The starting design was a 63-residue minibinder that laid two helices against its target, a Pvc16 N-terminal domain-containing protein from Cyanophyceae. Nothing was measured experimentally; all structures and binding effects here are computational predictions.

Target sequence: MLDDLDSTLKKFLIHGLPDLQNSEETSVSISFELPTEGGMQQKPAINLFLYDVRENLDLRSREWTMQRRGNGTAVKTQPPARVDCSYLITVWVNADDPQQEHHILSKIMKLLFSHSVIPPEMLQGSLQNQELPVVLTSMQSGYLQSPSEFWQVMGGKAKVSLHCTVTIAVPVEKDTGEYPLVLENRPQLSRLS

Starting design: GRPPSAVERMALNIIDMGERMMRRNRRERAAAGDFELSPDDILFLDFYRRAIRRSRRLLRALQ

In silico complex, binder last:
Amino acid sequence: MLDDLDSTLKKFLIHGLPDLQNSEETSVSISFELPTEGGMQQKPAINLFLYDVRENLDLRSREWTMQRRGNGTAVKTQPPARVDCSYLITVWVNADDPQQEHHILSKIMKLLFSHSVIPPEMLQGSLQNQELPVVLTSMQSGYLQSPSEFWQVMGGKAKVSLHCTVTIAVPVEKDTGEYPLVLENRPQLSRLS
Amino acid sequence: GRPPSAVERMALNIIDMGERMMRRNRRERAAAGDFELSPDDILFLDFYRRAIRRSRRLLRALQ
């Protein structure tokens, strides 16, 4: 499933940024490595580094459903786990060319801001069968707690970057059983006591 | 030094969360008396196993 997310993001970037793929000079590779100069074997490159994975409890708790059956029962369905996968996006270009780097970053930013979900046709593998949308959030996030310390570990120079969080559903489908609504149907039963 | 760096902390947090989620899945299967892995269990475990593996690779690269 996580590899399918990487493939999905790769397809999304390639199809959403067609100008970057139309020339060998501007043909951009997509990578999922540690964001270091030595990690970028092909340039120009867009790199997506997964730095955080956490459960989104707000989305999960809001998705609990109760389906009424006929007279006297209901089924409470546990929602899937919602998982936030946060990526640091950087651009790596040949030679010292900050204009090309910023140009590519600007195109990525426009693509990310124009989408609140990954288009279903971009979904790969196990993500294709999800009933819930794959949510895309483009945020400057507090999840990267020490950007200066992070970049010191990466090589000492802070690099212009974008952040996105992708929310996927990881299935946990559990039937919690039927609840007898008759025991909770106060209008009819209160009349008898 | 001795305390983990910011990057090492991120990797350790992913490993810790992944291991907790996999233990939760085992406990829930055991409580249901279900020893077979459903297709959903396979996807659940595969997601966290891959996240853990990725994070362990990162920790090795930082040492």

On binder helix 1, A6, V7 and R9 met the target helix carrying E149, F150, V153 and M154. Binder M10 lay against target Y51, L144 and F150, while binder I14, M17 and R24 followed the target strand from D52 to E55.

On helix 2, binder F47 sat in a broad hydrophobic patch formed by target M1, L2, V53, V83, C85, I168 and V170. Beside it, binder D46 hydrogen-bonded to the backbone of target M1, and binder R50 and R54 formed salt bridges with the acidic patch of target D3 and D6. Each design below was made from and compared with the best so far, called the reference, which at first was the starting design.

## Design 1: M10V and L43F

With M10V and L43F in place, the binder was predicted to bind the target worse, and neither mutation was kept. Binder M10 had reached target Y51, L144 and F150, and binder L43 had rested on target M1. The mutant could not be placed reliably. Valine may have been too short, or phenylalanine too bulky, but the two effects could not be separated.

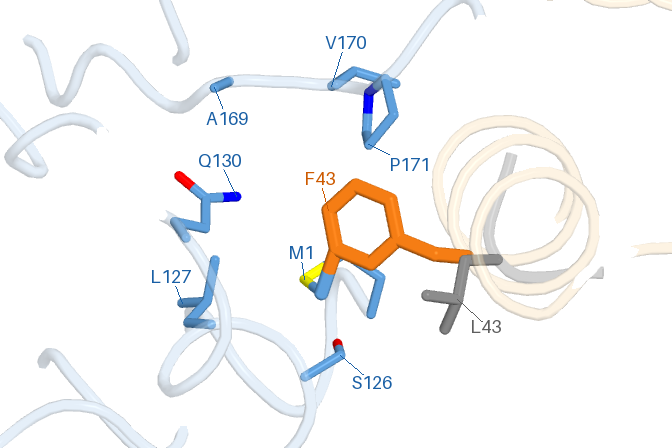
L43F near target M1, S126 and P171, with the old side chain in gray, the new one in orange and target residues in blue. Here and below, any dashes link polar atoms that lie close in one sampled model; a bond that most other predictions lack is treated as absent in the text.

## Design 2: M17G

Within the binder, the M17G change decreased predicted affinity for the target, so the reference stood. The methionine on helix 1 had lain against target R54 and E55, and without it no dependable binding position emerged. Glycine removes the side chain and favors helices poorly, so both lost packing and a looser helix were possible causes.

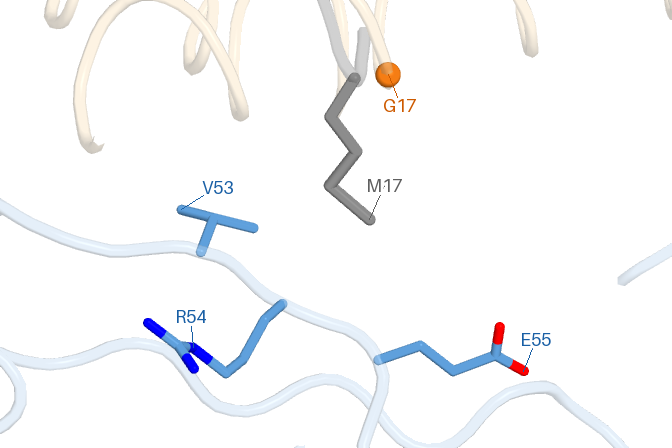
M17G beside target V53, R54 and E55.

## Design 3: A6I

The A6I form of the binder was predicted to grip the target far more tightly, and it became the reference. Near the start of helix 1, alanine had touched only target E149, with which it also made a backbone hydrogen bond. Isoleucine no longer showed that bond but reached target S146, E149 and F150. Elsewhere, binder S5 gained contact with target V153, and binder L43 with target P171. The larger nonpolar side chain probably covered surface that alanine had left open.

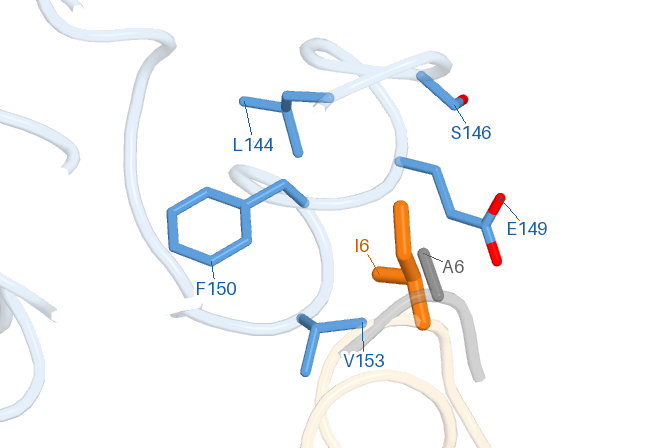
A6I among target L144, S146, E149, F150 and V153.

## Design 4: R50W

R50W greatly weakened predicted affinity for the target and was dropped. The arginine on helix 2 had touched target L2 and paired with target D3. Tryptophan merely leaned on D3, and binder R54 also lost its salt bridge to that aspartate. This acidic site appeared to need a positive partner, a role that a large neutral ring could not fill.

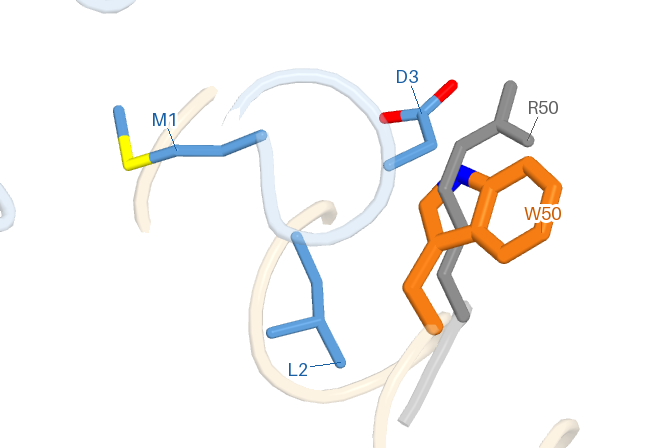
R50W next to target M1, L2 and D3.

## Design 5: D46N

With D46N in place, the binder was expected to bind worse, and aspartate was retained. Binder D46 had hydrogen-bonded to the backbone of target M1, whereas asparagine made no lasting contact with the target. The two side chains are nearly the same size, which suggested that the charged carboxylate, the stronger hydrogen-bond acceptor, was what mattered.

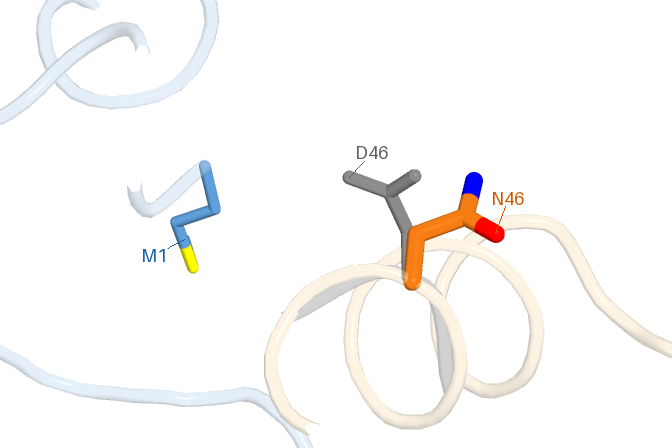
D46N beside target M1.

## Design 6: D46Y

The D46Y change sharply decreased the binder's computed affinity and was not kept. No trustworthy model of the complex resulted, so the tyrosine's contacts were unknown. Like asparagine, it removed the carboxylate that had engaged the backbone of target M1, and its bulk may have added to the cost.

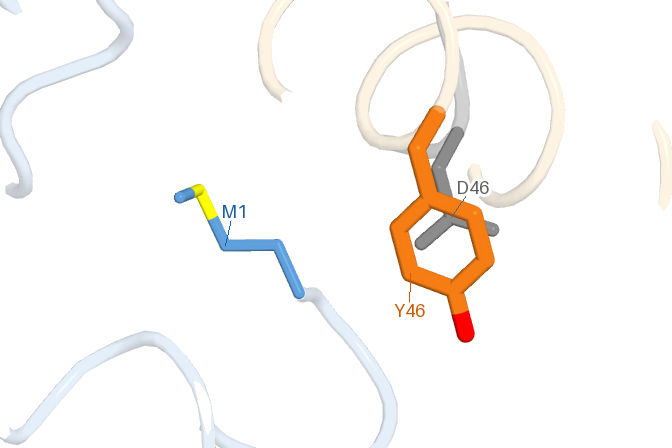
D46Y beside target M1.

## Design 7: V7A and D46V

The form carrying V7A and D46V was predicted to hold the target far less tightly, leaving the reference unchanged. Binder V7 had nestled against target F150, V153 and M154, and binder D46 had bonded to target M1. How the mutant sat was uncertain. Alanine offers less hydrophobic surface, and a valine side chain cannot hydrogen-bond. The loss fitted the other mutations at position 46, so the cost of V7A itself remained unknown.

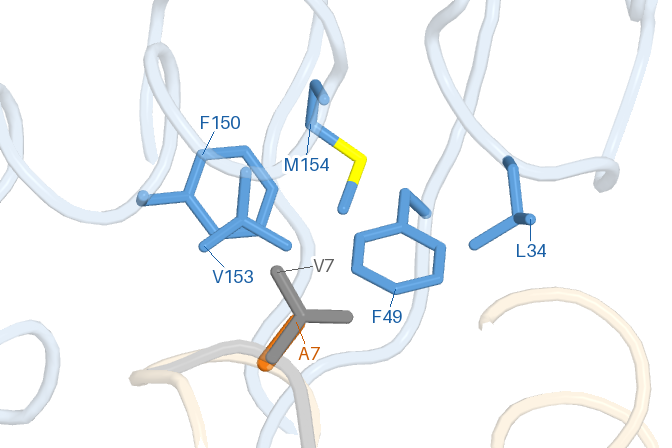
V7A near target F150, V153 and M154.

## Design 8: R29M

R29M weakened modelled affinity for the target and was set aside. Neither arginine nor methionine at this helix 1 position made a persistent contact with the target, so the contacts did not explain the result.

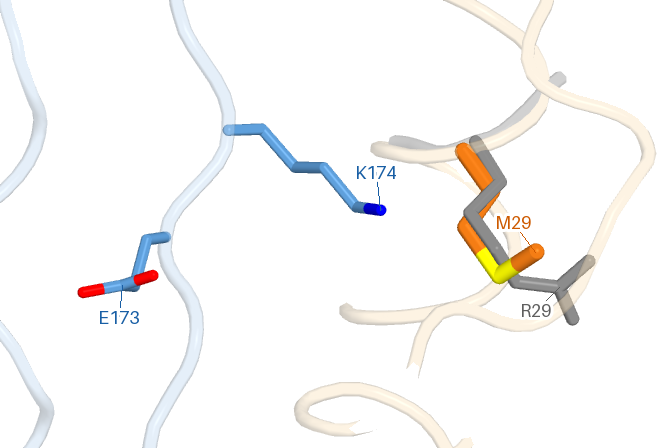
R29M with target E173 and K174.

## Design 9: M17F and F47L

With M17F and F47L in place, predicted binding was worse, and the pair was not adopted. Binder M17 had touched target R54, and phenylalanine extended this to V53 and E55. At binder position 47, leucine kept target M1, L2, V83 and I168 but lost V53, C85 and V170. The binder also shifted, its R50 gaining packing against target D3 and its L43 leaving target P171. Poorer filling of the hydrophobic patch was a plausible cause, although neither mutation was tested alone.

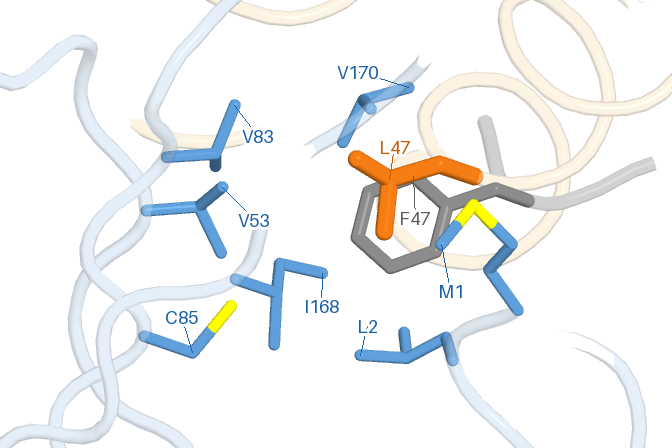
F47L among target M1, L2, V53, V83, C85, I168 and V170.

## Design 10: S5F

Within the binder, the S5F change greatly decreased predicted affinity, so serine stayed. It had touched target V153 from the loop just before helix 1. The mutant had no convincing placement on the target, perhaps because there was too little room for an aromatic ring.

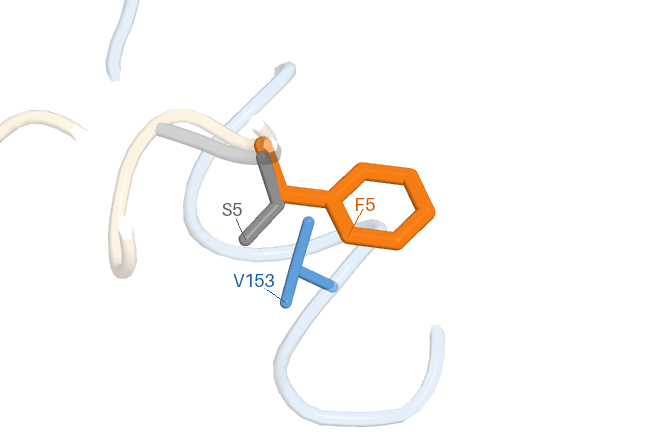
S5F beside target V153.

## Design 11: D34Y

The D34Y form was predicted to grip the target about as tightly as the reference and was not carried forward. In the loop between the binder's helices, aspartate had sat near the like charge of target E173. Tyrosine replaced that pairing with direct contact, but apparently neither interaction mattered much.

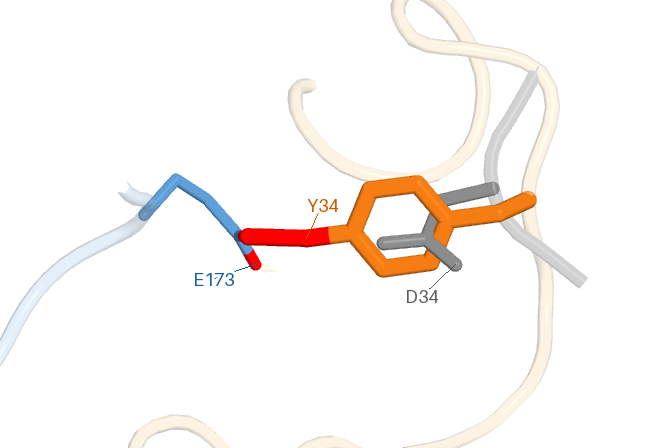
D34Y beside target E173.

## Design 12: F44A

F44A greatly improved predicted affinity and joined A6I in the new reference. The phenylalanine on helix 2 had pressed against target V170 and V172, whereas alanine only grazed target V170 and P171. However, binder Y48 now reached target V170, and binder M17 reached target V83. The ring may have acted as a wedge, making contacts of its own while keeping other side chains from settling onto the target.

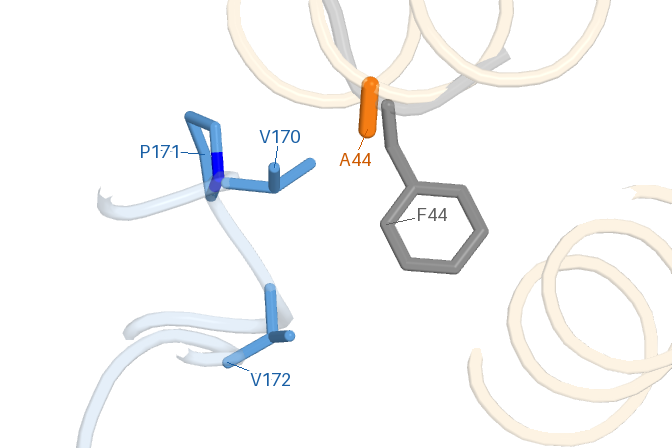
F44A near target V170, P171 and V172.

## Design 13: I6R

With I6R in place, the binder was expected to bind far worse, and isoleucine was retained. Arginine kept the contact with target S146 and formed a salt bridge with target E149, but lost target F150. Binder R9 meanwhile lost its own bridge to E149, while binder R50 gained packing against target D3. The mutation seemed to trade one salt bridge for another at the price of hydrophobic contact.

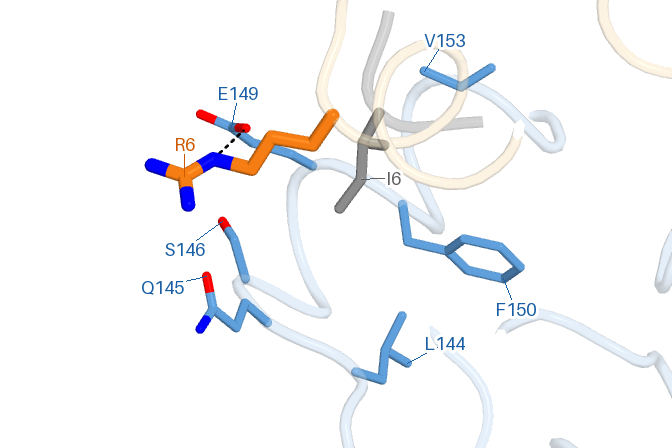
I6R among target S146, E149, F150 and V153.

## Design 14: E28D

The E28D change left the binder's computed affinity about the same, and the reference stood. Glutamate on helix 1 had only brushed target Q78, V172 and E173, and the shorter aspartate brushed Q78 alone. Such marginal contacts probably contributed little.

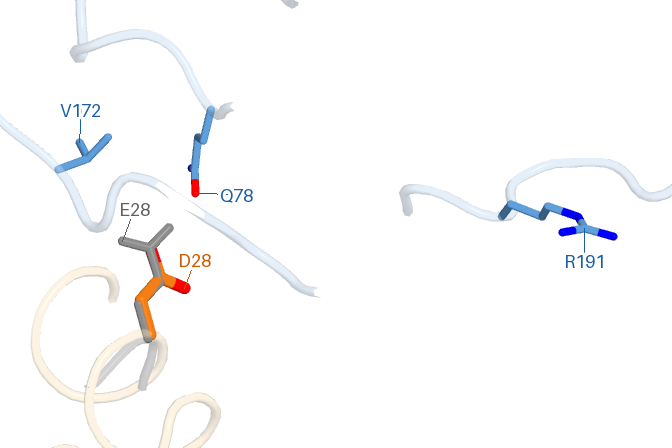
E28D near target Q78 and V172.

## Design 15: M17F and L58V

The form carrying M17F and L58V was predicted to grip the target more tightly and became the reference. Binder F17 kept methionine's contacts with target V53, R54 and V83 and added E55. Binder V58 touched target L34 and F49, as leucine had. Elsewhere, binder I14 gained target Y51 and binder R50 gained packing against target D3, while binder M21 lost target E55. A broad ring may suit this strand, but the gain could be assigned only to the pair, and M17F had also been part of a poorer design alongside F47L.

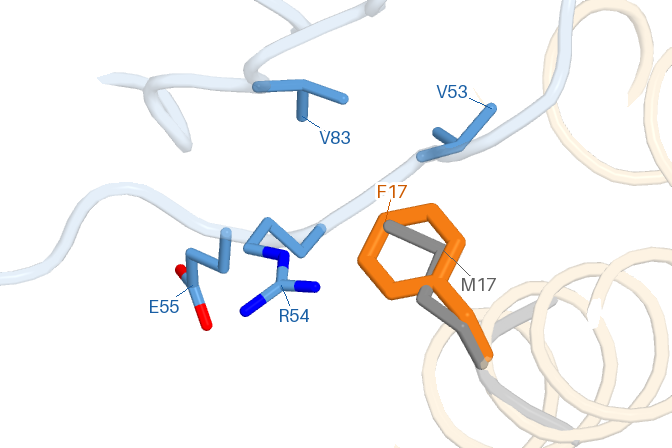
M17F beside target V53, R54, E55 and V83.

## The resulting design

The best design overall carried A6I, M17F, F44A and L58V, and it was predicted to bind far better than the starting design.

Final design: GRPPSIVERMALNIIDFGERMMRRNRRERAAAGDFELSPDDILALDFYRRAIRRSRRVLRALQ

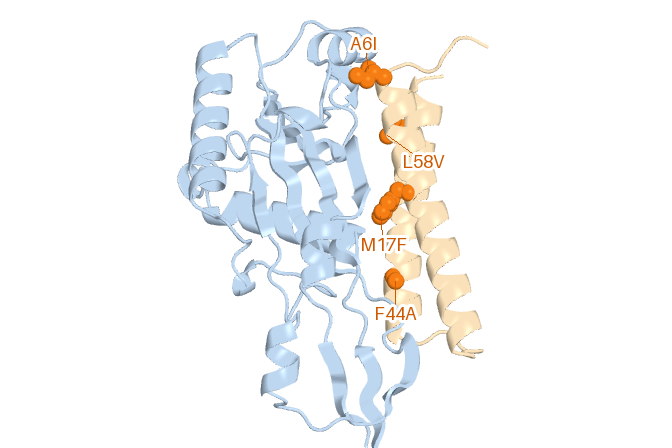
The whole final complex, with the target in pale blue, the binder in pale orange and the side chains that differ from the start as orange spheres.

## What the predictions favored

On binder helix 1, the predictions favored a substantial nonpolar side chain at position 6, where isoleucine reached target F150 and outperformed both alanine and arginine. Binder V7, M10 and I14 continued the hydrophobic face, and position 17 suited methionine or phenylalanine. Binder R9 and R24 supplied salt bridges to target E149 and E55, though neither was varied.

On helix 2, the favored arrangement had a carboxylate at position 46 for the backbone of target M1, and arginines at 50 and 54 for the acidic patch of target D3 and D6. It retained phenylalanine at 47 in the broad hydrophobic patch, with a small side chain at 44 facing target V170 and P171.

The predictions argued against bulky rings at binder positions 5 and 44, glycine at 17, loss of charge at 46 or 50 and, for unclear reasons, methionine at 29. The mutations tried at binder positions 28 and 34 made little difference.